Side-chain replacements in a nanobody against a bacterial iron-molybdenum cofactor biosynthesis domain protein

The target is a bacterial dinitrogenase iron-molybdenum cofactor biosynthesis domain-containing protein: MSNVNNFSAMCINCYEEDDVFTIGIGDDSHDPKNFIIIGRFDEDELPVNECIGFQSESTEYELTDAIRSVQLTEDKLVIVLHEDAVKMIGIREYHVVIPAAKDSKSLGKCLREVFEGSDVPLQLS

The starting binder is a 115-residue nanobody (VHH): QLQLVESGGGLVQAGGSMRLSCAASRNFKIFGMGWHRQAPGKQRELVAKIVAQFTLYADSVKGRFTISRDNTKNTVYLQMNSLKVEDTAVYYCAANLPSSSYDYWGQGTQVTVSS

Predicted starting complex, target first:
């Protein structure tokens, strides 16, 4: 019963399609065992935090307003989930190692855009 | 209201092939779409899903089933090859919408594989 999922980011993609901004991070691009998807789709009547979605290998469906905090360093991404999400999927934190060959600066820019205007603490260093 | 419309089910002999389609009825933004199935007396299980850049398959169908998406519309296809009697189930389309904490489900389409 692990409250922490650790994996290496073998793929990182950020893109916008049809006004949905998506960050996908996985340990394989074809059939990942571990992955994170963070999506943003703004709707006028929703609070910003509810416009941000989280999916992983452990979620059955997208969870909105599930992310408690985000920290990115040059070689590691840490996502901490709210207690409601933890109760649903059994994972409290995702710890993602970013290999030196990956562009962590580009990921930081994507994270800043997804969390724009939200209450989620975002620490980029 | 989002509606998912499955098509393509039916009866097929073991070893045969079948293609399922699922289309969203509206212009909603959709994060992921895929297929689940439920055999009589069993729990519903994931078959295949496209979400963001990732394609996911249940171990029982890897190498035999292929999911694909029409990039110009919210439609996914499930190509099922080398069908087995054990693949007999109701196949449900499911979709995630952005900013939603739940999947939307179709009504299901029966796939029956006879020996």
């Amino acid at each position: 019963m692990s409250n922490v999922n650790n994996f290496s980011a073998m793929c990182i993609n950020c893109y916008e399609e049809d006004d949905v901004f998506t960050i996908g991070i996985g340990d394989d691009s074809h059939d990942p065992k571990n992955f994170i998807i963070i999506g943003r789709f703004d709707e006028d009547e929703l609070p910003v935090n509810e416009c941000i979605g989280f999916q992983s290998e452990s979620t059955e469906y997208e969870l909105t307003d599930a992310i408690r905090s985000v920290q990115l360093t040059e070689d590691k991404l840490v996502i901490v989930l709210h207690e409601d999400a933890v109760k649903m999927i059994g994972i409290r934190e995702y710890h993602v190692v970013i290999p030196a060959a990956k562009d962590s600066k580009s990921l930081g820019k994507c994270l800043r855009e997804v969390f724009e205007g939200s209450d989620v603490p975002l620490q980029l260093s | 209201q989002l509606q998912l419309v499955e098509s393509g089910g039916g009866l097929v002999q073991a070893g045969g092939s079948m293609r399922l389609s699922c289309a969203a009825s509206r212009n909603f933004k959709i994060f992921g779409m895929g297929w689940h199935r439920q055999a009589p007396g069993k729990q519903r299980e994931l078959v295949a899903k496209i979400v963001a850049q990732f394609t996911l398959y249940a171990d029982s169908v890897k190498g035999r089933f292929t999911i694909s998406r029409d990039n110009t519309k919210n439609t996914v296809y499930l190509q099922m090859n080398s069908l087995k009697v054990e693949d007999t189930a109701v196949y449900y389309c499911a979709a995630n919408l952005p900013s939603s904490s739940y999947d939307y489900w179709g009504q299901g389409t029966q796939v029956t594989v006879s020996s």

The site spans several strands and their flanking loops. The nanobody's CDR2 lies across target G24, F35 and I37, CDR1 sits by target D18 and V20, and CDR3 reaches target F41, C51, Y61 and E62. Numbering runs sequentially along each chain, with no antibody scheme. All structures, and every verdict on whether a replacement helps, hurts or makes no difference, come from computation rather than measurement.

The first candidate combines F31A in CDR1 with V51T in CDR2, and it ranks lower than the start. Binder F31 originally rests against target V20, G39 and E62, and binder V51 against target I37. The candidate cannot be placed reliably, so its contacts are unknown. Both replacements remove nonpolar surface, but either could be responsible.

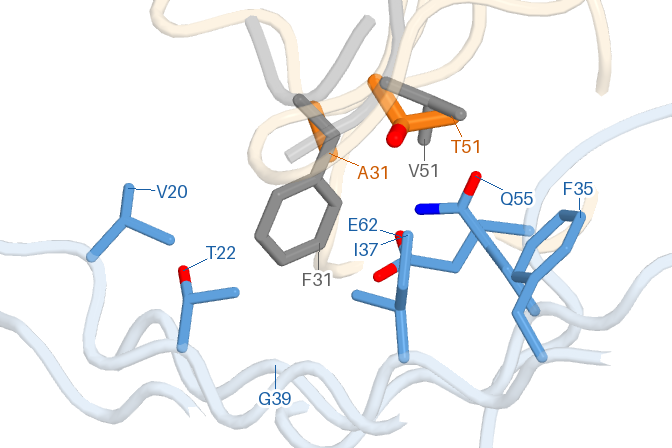
F31A and V51T near target V20, I37 and E62, with old side chains gray, new ones orange and target residues blue. Only one of the repeated predictions is pictured each time, with dashes for its possible hydrogen bonds; only those that persist from model to model count as bonds in the text.

With S100E in CDR3, predicted binding is essentially unchanged. The serine only grazes target E62 and T64, and the glutamate only grazes E62, which suggests a peripheral position. Some contacts with target D18, V20 and C51 drop out elsewhere, and the start remains the best design so far.

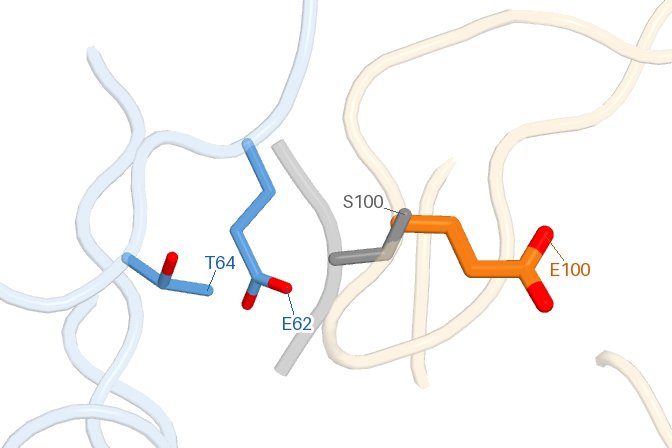
S100E beside target E62 and T64.

Pairing K29Y in CDR1 with L56R in CDR2 sends computed binding down. Binder K29 had lain against target D18 and F41, and binder L56 against target P32 and F35. No dependable pose emerges afterward. Removing a positive charge near an aspartate could hurt, as could adding one beside nonpolar rings.

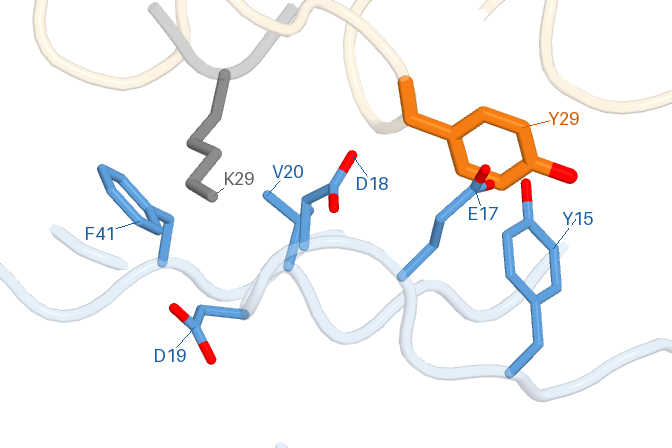
K29Y near target D18, D19 and F41, with the candidate laid onto the earlier design's pose.

F31I ranks far higher and becomes the best design so far. The isoleucine keeps the contact with target V20 but gives up G39 and E62. Meanwhile, the backbone of binder A52 gains a hydrogen bond to target N13, and binder Q53 and Y57 meet target Y15 and D31, respectively. Binder Q53 also leaves target G24, and binder S99 loses its hydrogen bonds to the target backbone. A compact hydrophobic side chain may let the loops settle better, though this mixed exchange does not fully explain so large a gain.

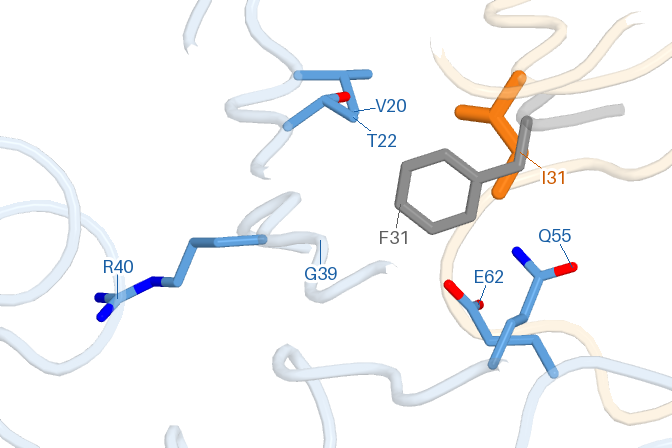
F31I among target V20, G39 and E62.

A candidate adding L56Y and Y57D in CDR2 is predicted to bind worse. Binder position 56 trades target F35 for D31 while keeping P32. Binder position 57 gives up its backbone hydrogen bond to target D31 and bonds to target H30 instead. The whole pose shifts, and the hydrogen bond from binder A52 to target N13 disappears, so the cost may be spread across the interface.

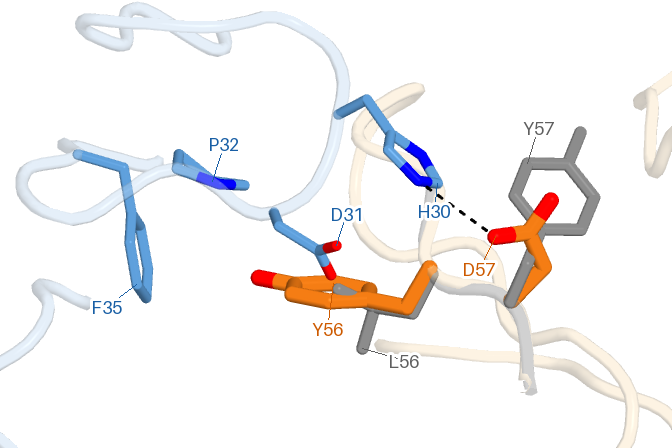
L56Y and Y57D near target H30, D31, P32 and F35, with the old binder laid onto the new pose.

V51W together with Y57I ranks far lower. Beforehand, binder V51 touches target I37 and binder Y57 lies against target D31. Afterward, the nanobody has no trustworthy placement. Tryptophan may be too large for the space over the target strand, but its effect cannot be separated from the loss of the tyrosine.

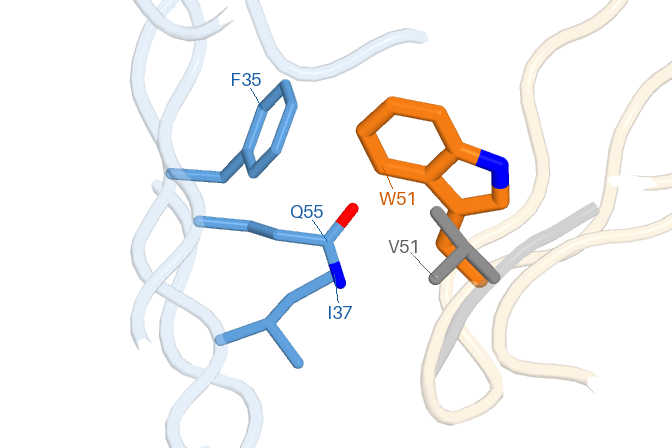
V51W by target F35, I37 and Q55.

Q53E in CDR2 leaves computed binding about where it was, and is not kept. The glutamine leans on target N13 and Y15, whereas the similarly sized glutamate hydrogen-bonds to N13. It looks like an even trade at a position that tolerates a charge.

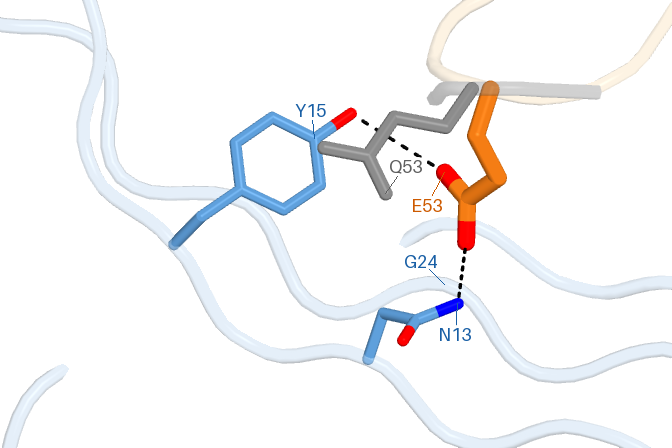
Q53E next to target N13, Y15 and G24.

Predicted binding is reduced by K49T, also in CDR2. The lysine only brushes target Q55, the threonine makes no consistent target contact, and binder Y57 stops resting against target D31. These small differences explain little, although the longer side chain might help support the loop.

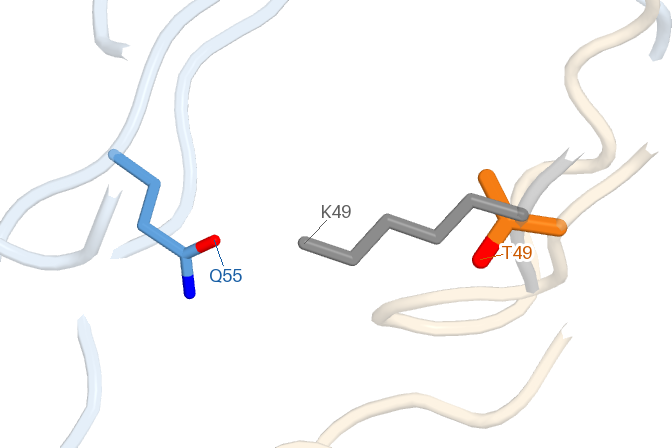
K49T near target Q55.

S99L in CDR3 is predicted to bind far better, and it joins F31I in the best design so far. The serine offered only a backbone hydrogen bond to target E62. Leucine preserves that bond and nestles against target F41, C51 and T64, so covering this largely nonpolar patch is the likely source of the gain. Over in CDR2, binder F54 and T55 also pick up contacts with target S29.

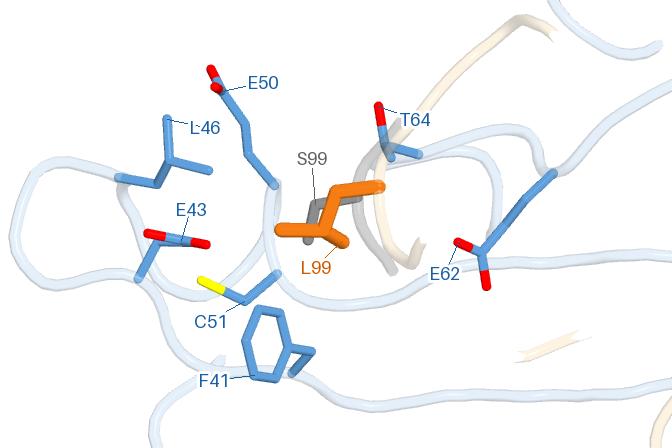
S99L among target F41, C51, E62 and T64.

The combination of Y57N in CDR2 and L97K in CDR3 is inferior by the score. The asparagine keeps the tyrosine's backbone hydrogen bond to target D31 and adds a side-chain bond, but loses target H30. Binder position 97 hardly reaches target E62 as either leucine or lysine. In the framework, a salt bridge from binder K62 to target D31 gives way to one from binder R69 to target E17. The contacts point to no clear cause.

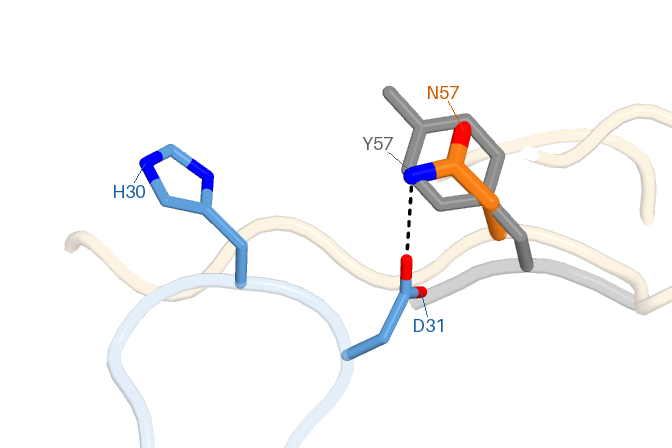
Y57N beside target H30 and D31.

With A52L in CDR2, computed binding goes down sharply. The alanine sits against target I37, and the leucine candidate yields no credible pose. The binder probably approaches the target strands so closely here that a methyl group fits and a leucine does not.

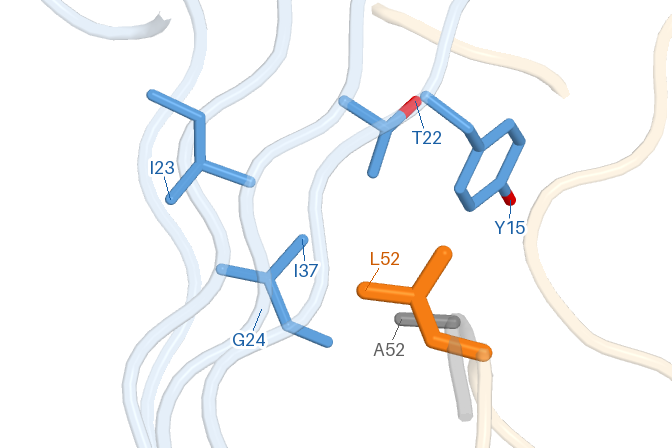
A52L near target Y15, T22, G24 and I37.

V51I ranks about level with the best design so far, so valine stays. Both side chains contact target I37, and the extra carbon finds no new partner. The position seems to accept a modest increase in size without profiting from it.

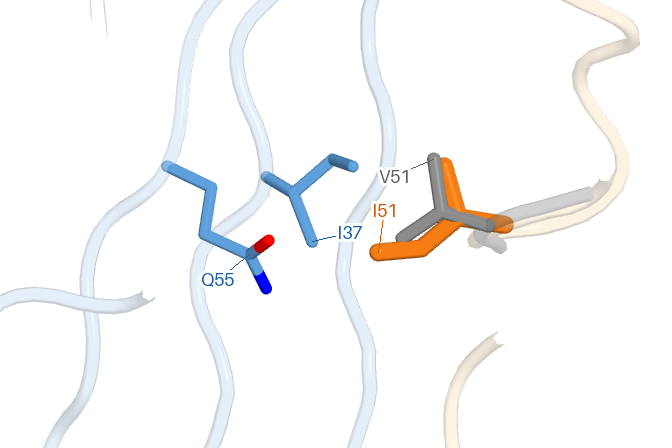
V51I by target I37 and Q55.

When S100E and D103L are made together in CDR3, predicted binding is improved, and both are carried forward. Binder position 100 stays at the fringe of target Y61 and E62. Binder D103 had no stable contact at this stage, whereas the leucine lies against target E60 and Y61. Binder K49, V51 and N96 gain contacts with target T59, F35 and Y61, respectively, while the contacts with target S29 and a salt bridge to target D19 are lost. Since S100E alone was neutral in an earlier background, D103L is the likelier contributor, perhaps by covering the tyrosine ring and removing a negative charge near an acidic loop. It is not tested alone, however.

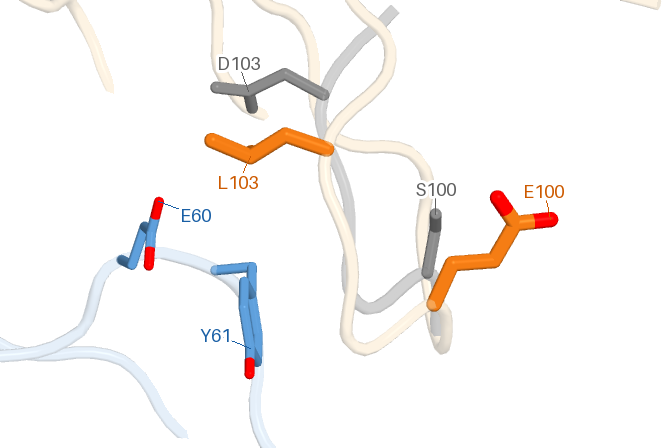
D103L and S100E with target E60 and Y61.

F54A in CDR2 is predicted to bind far worse. The phenylalanine ring lies over target G24, I25 and G26, surrounded by target C11, P32, F35 and I37. Alanine reaches only F35. Because glycines have no side chain, they can leave a hollow on a strand's surface, and removing the ring probably leaves that hollow empty.

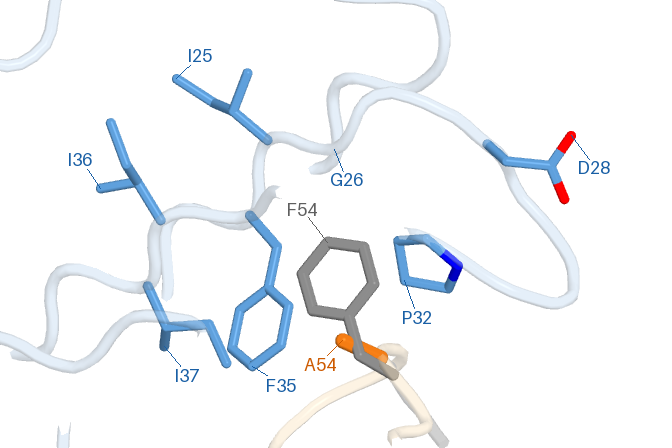
F54A amid target G26, P32, F35 and I37.

L56Y on its own ranks lower. In the best design so far, the leucine contacts target E57. Tyrosine keeps that contact and adds target F35, and binder K29 gains polar bonds to target D18 and D19, while binder P98 loses target V20. The contacts do not readily explain the drop, but it agrees with the earlier paired candidates that gave up this leucine.

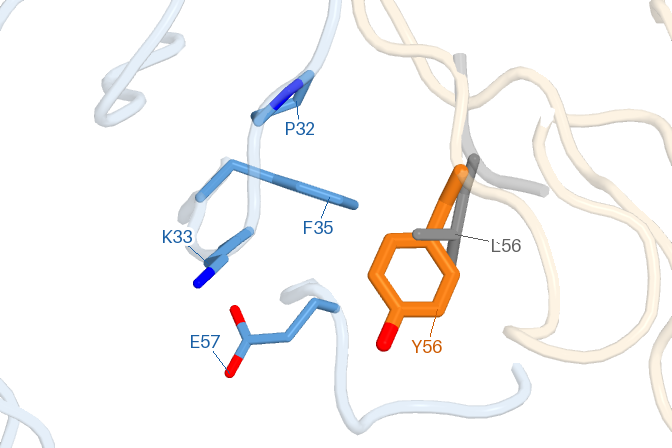
L56Y near target P32, F35 and E57.

K29R leaves predicted binding about unchanged and is not adopted. The lysine lies along target D18, D19, V20 and F41. Arginine stays against D18 and F41, hydrogen-bonds to the D18 backbone and forms a salt bridge with D19, but loses V20. Either long, positive side chain appears to suit this acidic target loop.

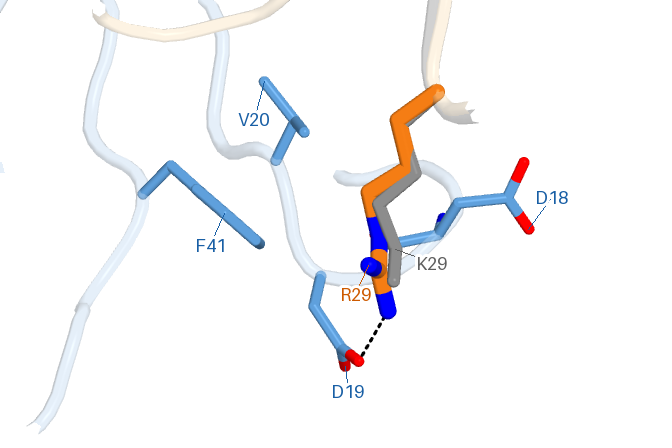
K29R alongside target D18, D19, V20 and F41.

K29R combined with L99R also ranks about the same, and neither is kept. Binder R29 again bonds to target D18 and D19. Binder R99 retains the leucine's contacts with target F41, C51, T64 and E62, reaches target L46, and adds a hydrogen bond to the target F41 backbone and a salt bridge with target E43. Binder P98 loses target V20. Arginine's hydrocarbon stem may stand in for leucine, with the new polar bonds only repaying the cost of taking charged groups out of water.

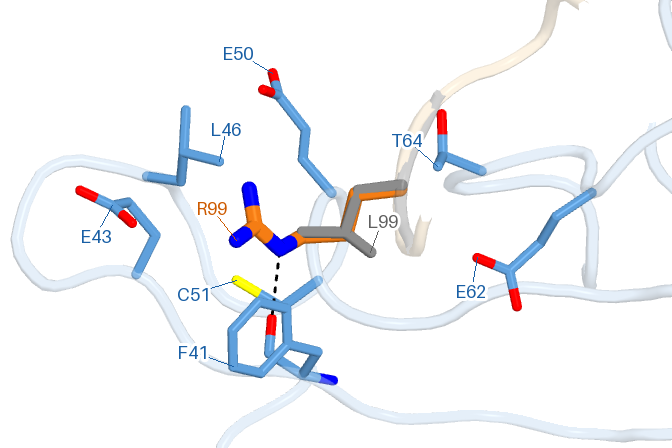
L99R among target F41, E43, L46, C51 and T64.

The best design overall carries F31I, S99L, S100E and D103L. It ranks far higher than the start, and its interface is predicted with confidence: QLQLVESGGGLVQAGGSMRLSCAASRNFKIIGMGWHRQAPGKQRELVAKIVAQFTLYADSVKGRFTISRDNTKNTVYLQMNSLKVEDTAVYYCAANLPLESYLYWGQGTQVTVSS

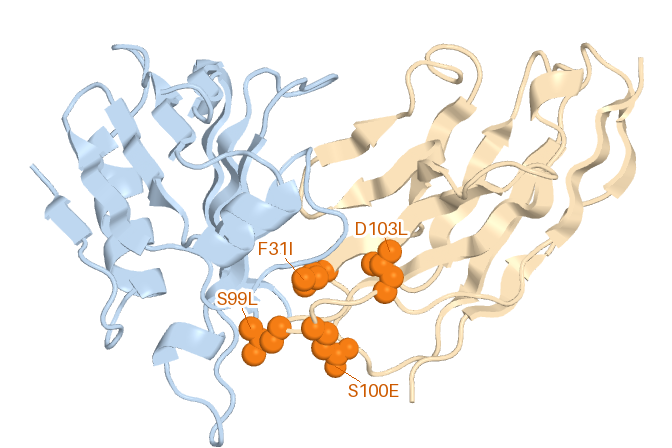
The whole final complex, with the target pale blue, the binder pale orange and the side chains that differ from the start as orange spheres.

For this target, the predictions favor hydrophobic side chains sized to their places. In CDR2, that means the ring of F54 over the target's glycine-containing strand, a small alanine at 52 and valine or isoleucine at 51 against target I37. In CDR1, they favor isoleucine over phenylalanine at 31, with lysine or arginine at 29 beside target D18 and D19. In CDR3, position 99 does best with enough hydrocarbon length to cover target F41, C51 and T64, and leucine at 103, introduced along with E100, appears to suit target Y61. Binder positions 53 and 100 both tolerate glutamate.

The predictions argue against shrinking binder F54, enlarging A52 to leucine, shortening K49 to threonine or putting tyrosine at 56. Tryptophan at 51 and replacements of Y57 also look unfavorable, though that evidence comes only from paired changes. Extra hydrogen bonds and salt bridges are a poor guide here, since several candidates gain them with no rise in computed binding.